# Shaping a minibinder for a winged helix protein

The target was a winged helix DNA-binding domain-containing protein from the archaeal order Methanococcales, and the sequence used may be one domain of it. The binding site combined the first few residues of its chain with a helical stretch near the C-terminus.

Target sequence: MFLKVLSKKNTKEVLYLLEKNEELYFSQLLNETGAFKSNLSNLINELIDFGLISKREEAEELKQQKIPKVYYKLTNVGKEALKIYEIEQNLEKLKKSNE

Starting minibinder, 80 residues: MRRLFERLDFDPEEGRLSRFLFEFLDRVEREGTIDEVILAYDALARLLRAMIEEEPNERYERYRRAMLRGYREAERRRAQ

All structures were computed, and every statement about binding rests on a prediction for the interface, not on a measurement. Each design was compared with the template, meaning the best design up to that point. Edits always refer to the binder.

## Binder positions 31 and 39

The first design, E31L/L39W, came out far behind in the prediction. On the binder, E31 in helix 1 had only grazed target L91, L94 and K95, while L39 in helix 2 had rested on target I87. The edited binder could not be placed reliably, so no new contacts explained the loss, and neither edit could be singled out.

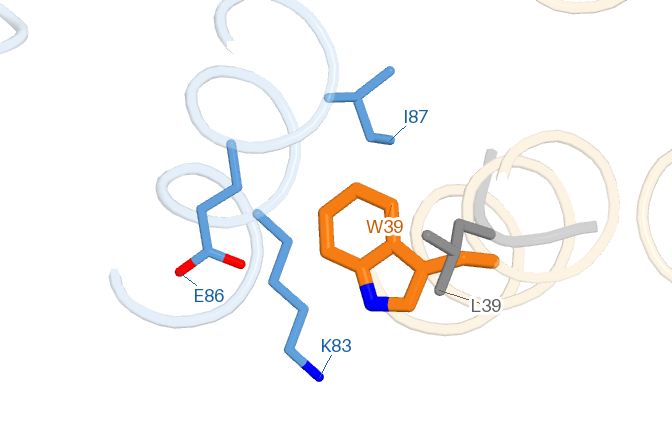
L39W beside target K83, E86 and I87, with the old side chain in gray, the new one in orange and target residues in blue. Throughout, dashed lines are the polar contacts of just the one model drawn; the description keeps to bonds found in a majority of the models.

With E31Y alone, predicted binding was weaker. An aromatic ring replaced the glutamate at the fringe of the site, and again no dependable model of the complex emerged. The slight contacts of the original glutamate offered little explanation.

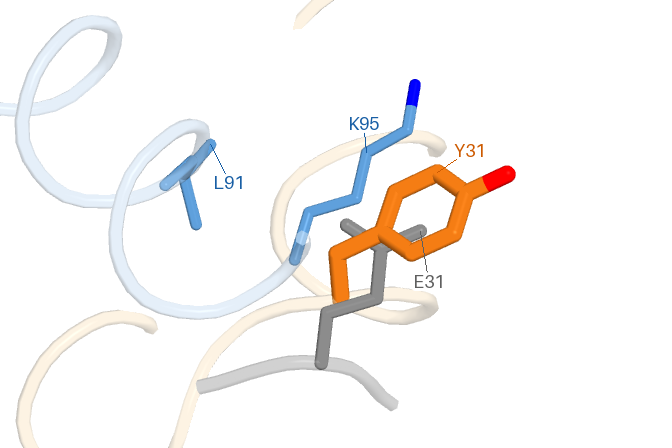
E31Y beside target L91 and K95.

## The two ends of the site

F20Y left predicted binding about the same. The helix 1 phenylalanine had lain against target L3 and I84, and tyrosine kept only L3. Elsewhere, binder L44 met target I84, binder L39 left target I87, and binder R46 moved away from the similarly charged target K83. These shifts may have offset one another, and the template was retained.

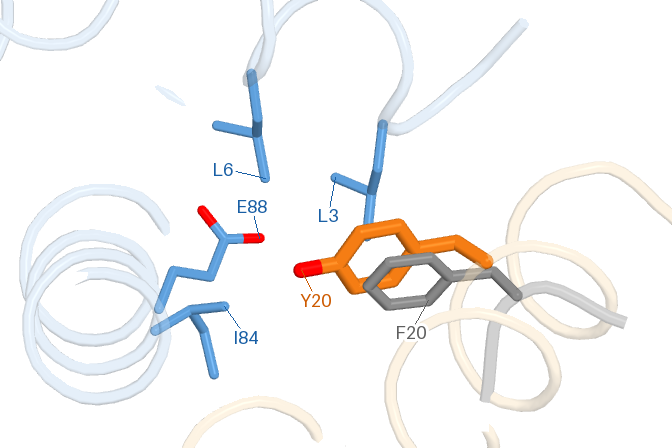
F20Y with target L3, L6, I84 and E88.

E36L was predicted to boost binding greatly. The glutamate, early in helix 2, had leaned on target L91. Leucine lay against target N90 instead, while binder L39 lost its contact with target I87. Partly burying a carboxylate costs it favorable interactions with water, so a nonpolar side chain probably suited this leucine-rich part of the target better. This design became the template.

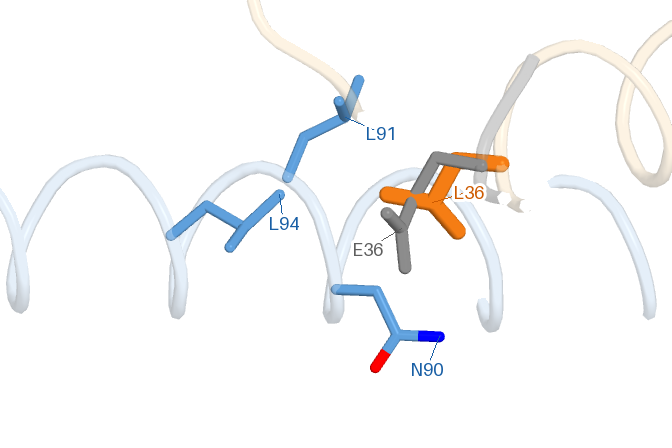
E36L with target N90, L91 and L94.

R16D came out ahead in the prediction. Arginine in helix 1 had scarcely reached target M1, whereas aspartate settled against that residue and hydrogen-bonded to its backbone. A short carboxylate is a good acceptor for backbone NH groups and may have secured this end of the interface. R16D was carried forward with E36L.

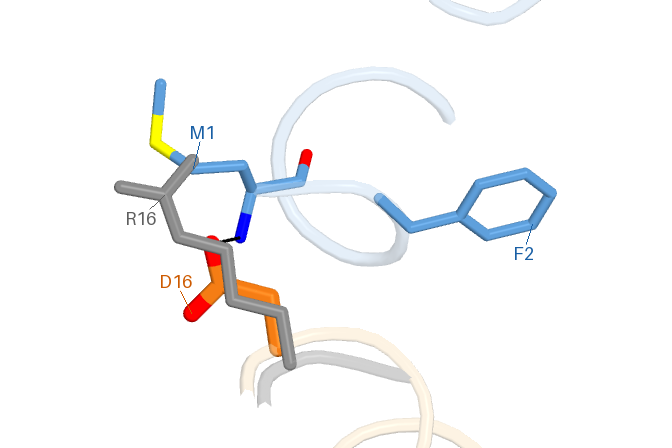
R16D beside target M1 and F2.

## The helical face around target I87

F24Y/R27E was computed to be unfavorable. Tyrosine kept the phenylalanine's contacts with target I84 and I87 and added a hydrogen bond to the backbone of I84. Binder position 27 stayed on target L91, but reversing its charge exchanged a salt bridge with target E92 for one with target K95 and left two acids close together. That repulsion, or the cost of burying a hydroxyl, may have outweighed the added packing of binder E31 and L36. The edits' separate effects were unresolved.

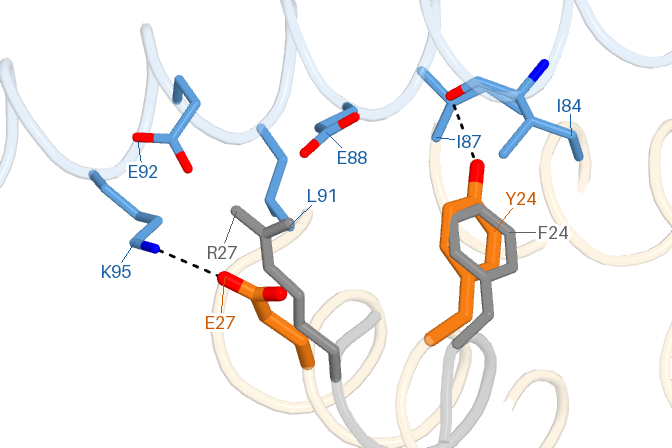
F24Y/R27E with target I84, I87, E88, L91, E92 and K95.

For F24I/L39Y, predicted binding was stronger. Isoleucine kept contact with target I84 but gave up I87. At binder position 39, leucine had by now only brushed target I87, whereas tyrosine spread across target K83, E86 and I87 and hydrogen-bonded to E86. Binder L36 also gained contact with target L91. A ring tipped with a hydroxyl plausibly suited this mixed polar and nonpolar surface, although the gain belonged to the pair. Both edits entered the template.

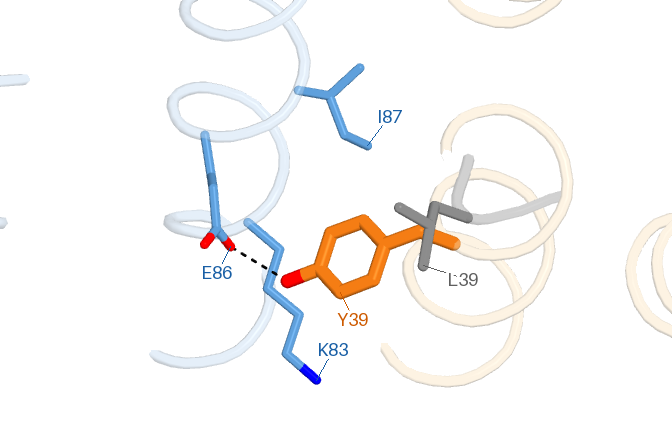
L39Y with target K83, E86 and I87.

A40Y was predicted to diminish binding sharply. The helix 2 alanine had sat against target I87. Tyrosine kept that contact and added hydrogen bonds to the backbone of target K83 and I87, but binder L36 lost target L91 and binder Y39 lost target I87. The large ring probably wedged its neighbors away from the surface, at a cost the hydrogen bonds could not repay.

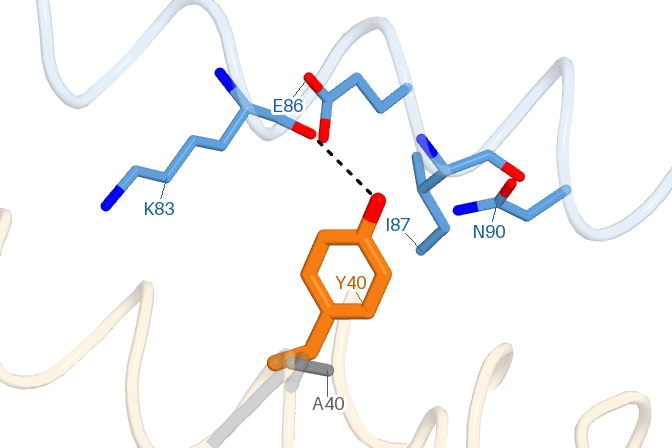
A40Y with target K83, E86, I87 and N90.

## The contact face of binder helix 1

F20W made no appreciable difference to predicted binding and was not adopted. Tryptophan covered the same nonpolar target residues as phenylalanine, namely F2, L3, L6 and I84, while binder D16 lost its packing against target M1. The larger ring found no additional partner.

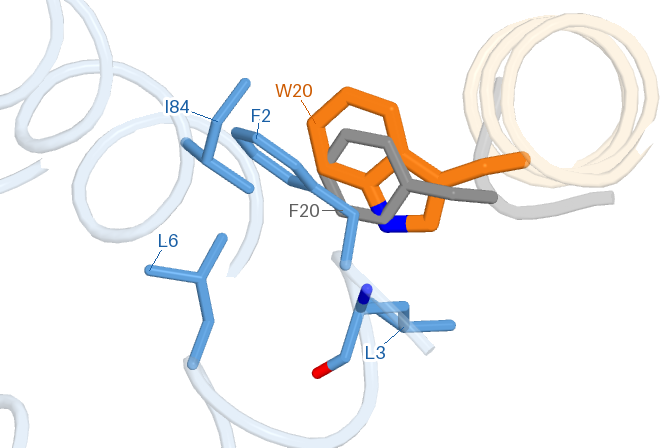
F20W with target F2, L3, L6 and I84.

R27A/V28T came out level with the template in the prediction. Alanine gave up the arginine's salt bridge to target E92 and most of its contact with target L91. Threonine, like the similarly shaped valine, only skimmed target I87 and L91, and binder I24 gained contact with target I87. The salt bridge appeared dispensable here, as ion pairs exposed to water often are. Neither edit was kept.

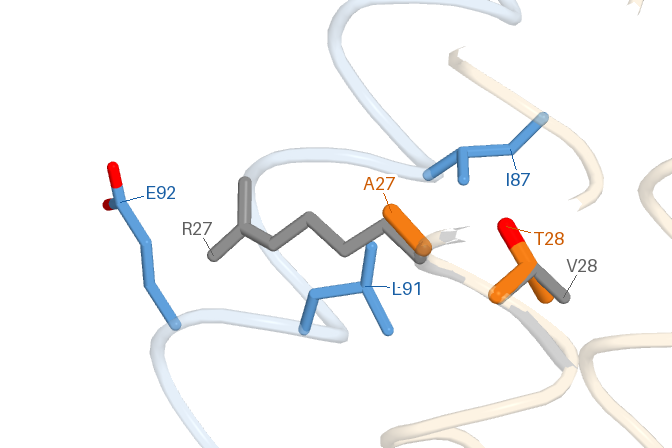
R27A/V28T with target I87, L91 and E92.

V28L weakened predicted binding. Leucine pressed against target I87 and L91, which valine had hardly reached. Farther along the helix, however, binder I24 shifted from target I84 to I87, and binder F20 lost target F2 and L6. The longer side chain may have tilted the helix, improving the local fit at the expense of the whole.

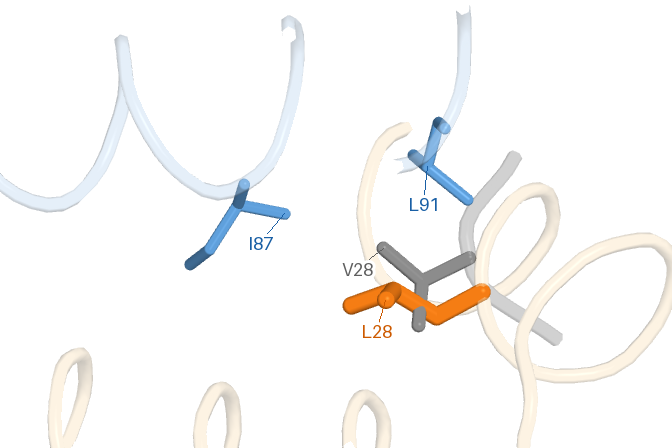
V28L beside target I87 and L91.

## The patch around target F2

The L47A design fell far behind in the prediction. From helix 2, leucine had touched target F2, V77, E80 and A81, spanning both segments of the site. With alanine, no reliable bound arrangement was found. A methyl group was presumably too small to fill this largely nonpolar patch, suggesting that leucine acted as an anchor.

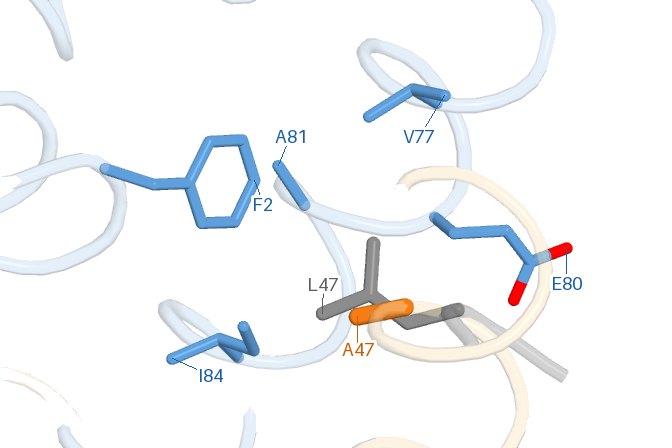
L47A with target F2, V77, E80, A81 and I84.

With F20R, predicted binding was essentially unchanged, and the template stood. Arginine retained only target L3 from the phenylalanine's contacts with target F2, L3, L6 and I84. The contacts did not explain why this loss cost so little, but together with F20Y and F20W the result marked the position as tolerant.

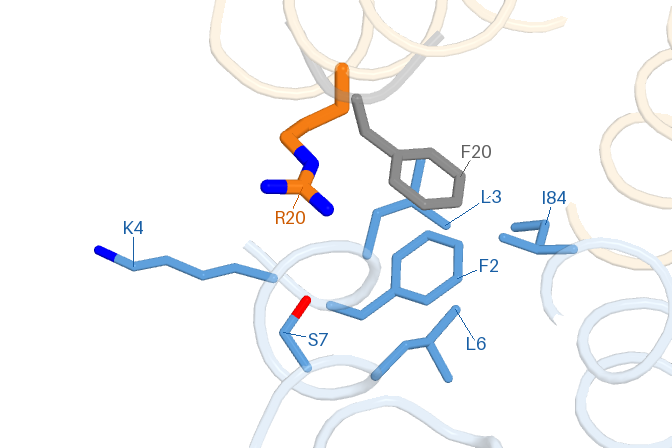
F20R with target F2, L3, K4, L6, S7 and I84.

## The surface near target N90 and the interface rim

L36F was computed to be unfavorable. Phenylalanine kept the leucine's contacts with target I87, N90 and L91 and extended to L94. As with V28L, binder I24 moved from target I84 to I87, and binder F20 lost target F2 and L6. The repeated pattern suggested that extra bulk near target L91 altered how the whole binder sat.

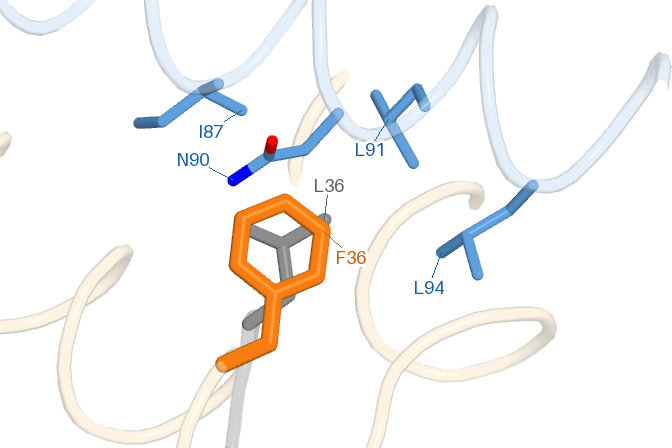
L36F with target I87, N90, L91 and L94.

E23G had little effect on predicted binding. The helix 1 glutamate had made only glancing contact with target L3, and glycine had no consistent partner, so there was little to lose at the interface. Glycine generally destabilizes helices, but no penalty was evident here. The edit was not carried forward.

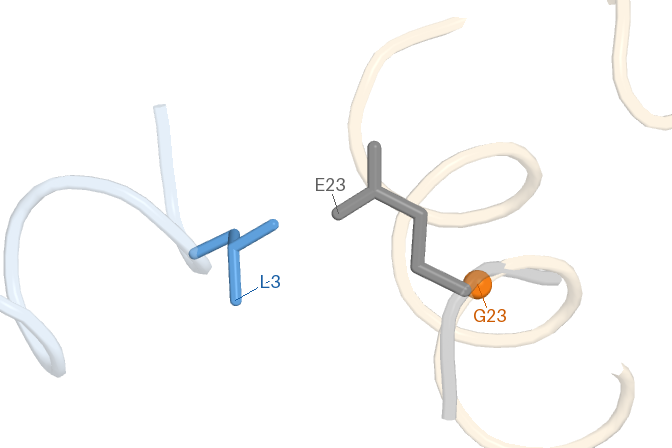
E23G beside target L3.

I34L/L36Q was predicted to diminish binding. Binder position 34 made no lasting contact with the target as either residue. At position 36, glutamine replaced the leucine's packing against target I87, N90 and L91 with a hydrogen bond to the backbone of N90. Lost nonpolar contact was a plausible cause, consistent with E36L, although an indirect effect of I34L could not be excluded.

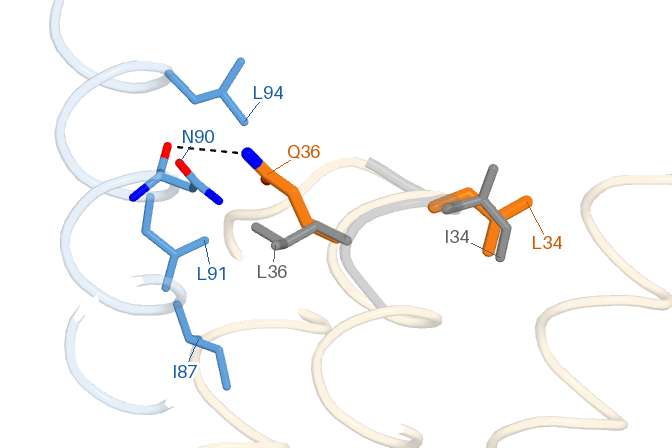
I34L/L36Q with target I87, N90, L91 and L94.

Predicted binding was much weaker for Y39E/L44V. Glutamate lost the tyrosine's broad packing and its hydrogen bond to target E86, and merely brushed target I87 and N90. Binder A43 also came away from target K83, while binder position 44 stayed at the margin of target I84. Removing the ring and placing an acid near target E86 may both have hurt. Valine, a poorer helix former than leucine, could also have contributed.

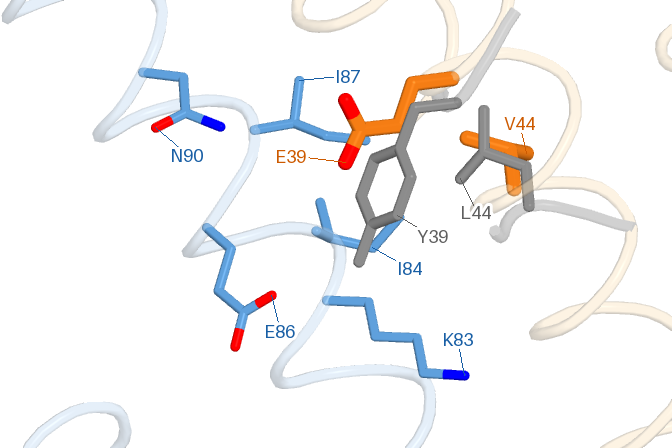
Y39E/L44V with target K83, I84, E86, I87 and N90.

E54D was computed to be roughly neutral and was not retained. The helix 2 glutamate had just reached target V77, and the shorter aspartate made no persistent contact. The edit preserved the charge and removed only a marginal interaction.

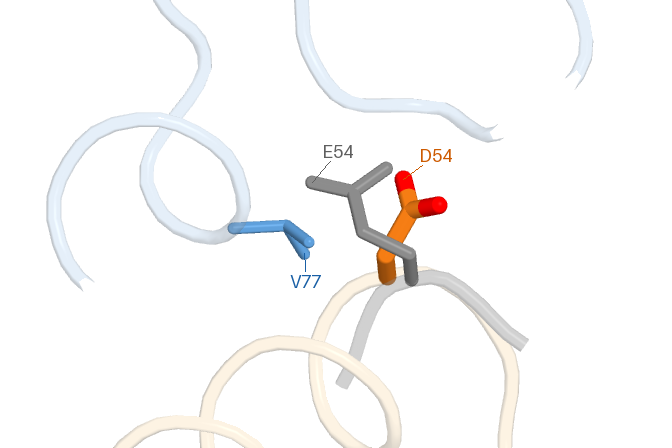
E54D beside target V77.

## The whole interface

The best design carried R16D/F24I/E36L/L39Y. Its predicted binding was far stronger than that of the starting minibinder, and its interface was modelled with confidence.

Final sequence: MRRLFERLDFDPEEGDLSRFLFEILDRVEREGTIDLVIYAYDALARLLRAMIEEEPNERYERYRRAMLRGYREAERRRAQ

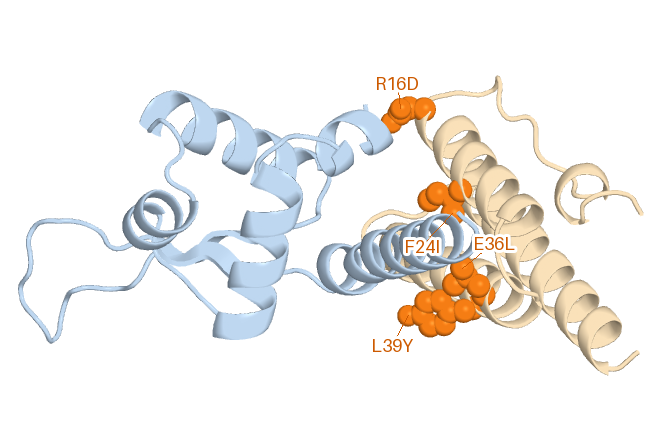
The final complex, with the target in pale blue, the binder in pale orange and the side chains of R16D/F24I/E36L/L39Y as orange spheres.

The predictions favored a binder whose helix 2 carried the interface. Binder position 47 called for a substantial nonpolar side chain, here leucine, against target F2, V77, E80 and A81. Position 36 was best served by leucine against target I87, N90 and L91, and position 40 by a small residue against target I87. Binder Y39, which covered target K83, E86 and I87 and hydrogen-bonded to E86, was favored together with binder I24 on target I84. On helix 1, aspartate at position 16 was preferred to arginine beside the backbone of target M1, whereas position 20 accepted several large side chains.

The changes to avoid, according to the predictions, were shrinking binder L47, adding bulk at positions 28, 36 or 40, and putting tyrosine at 31 or glutamate at 36. Paired edits also cautioned against glutamine at 36 and acids at 27 or 39. Overall, the predictions favored side chains sized to the target's surface, with hydrogen bonds added only where the surrounding packing stayed intact.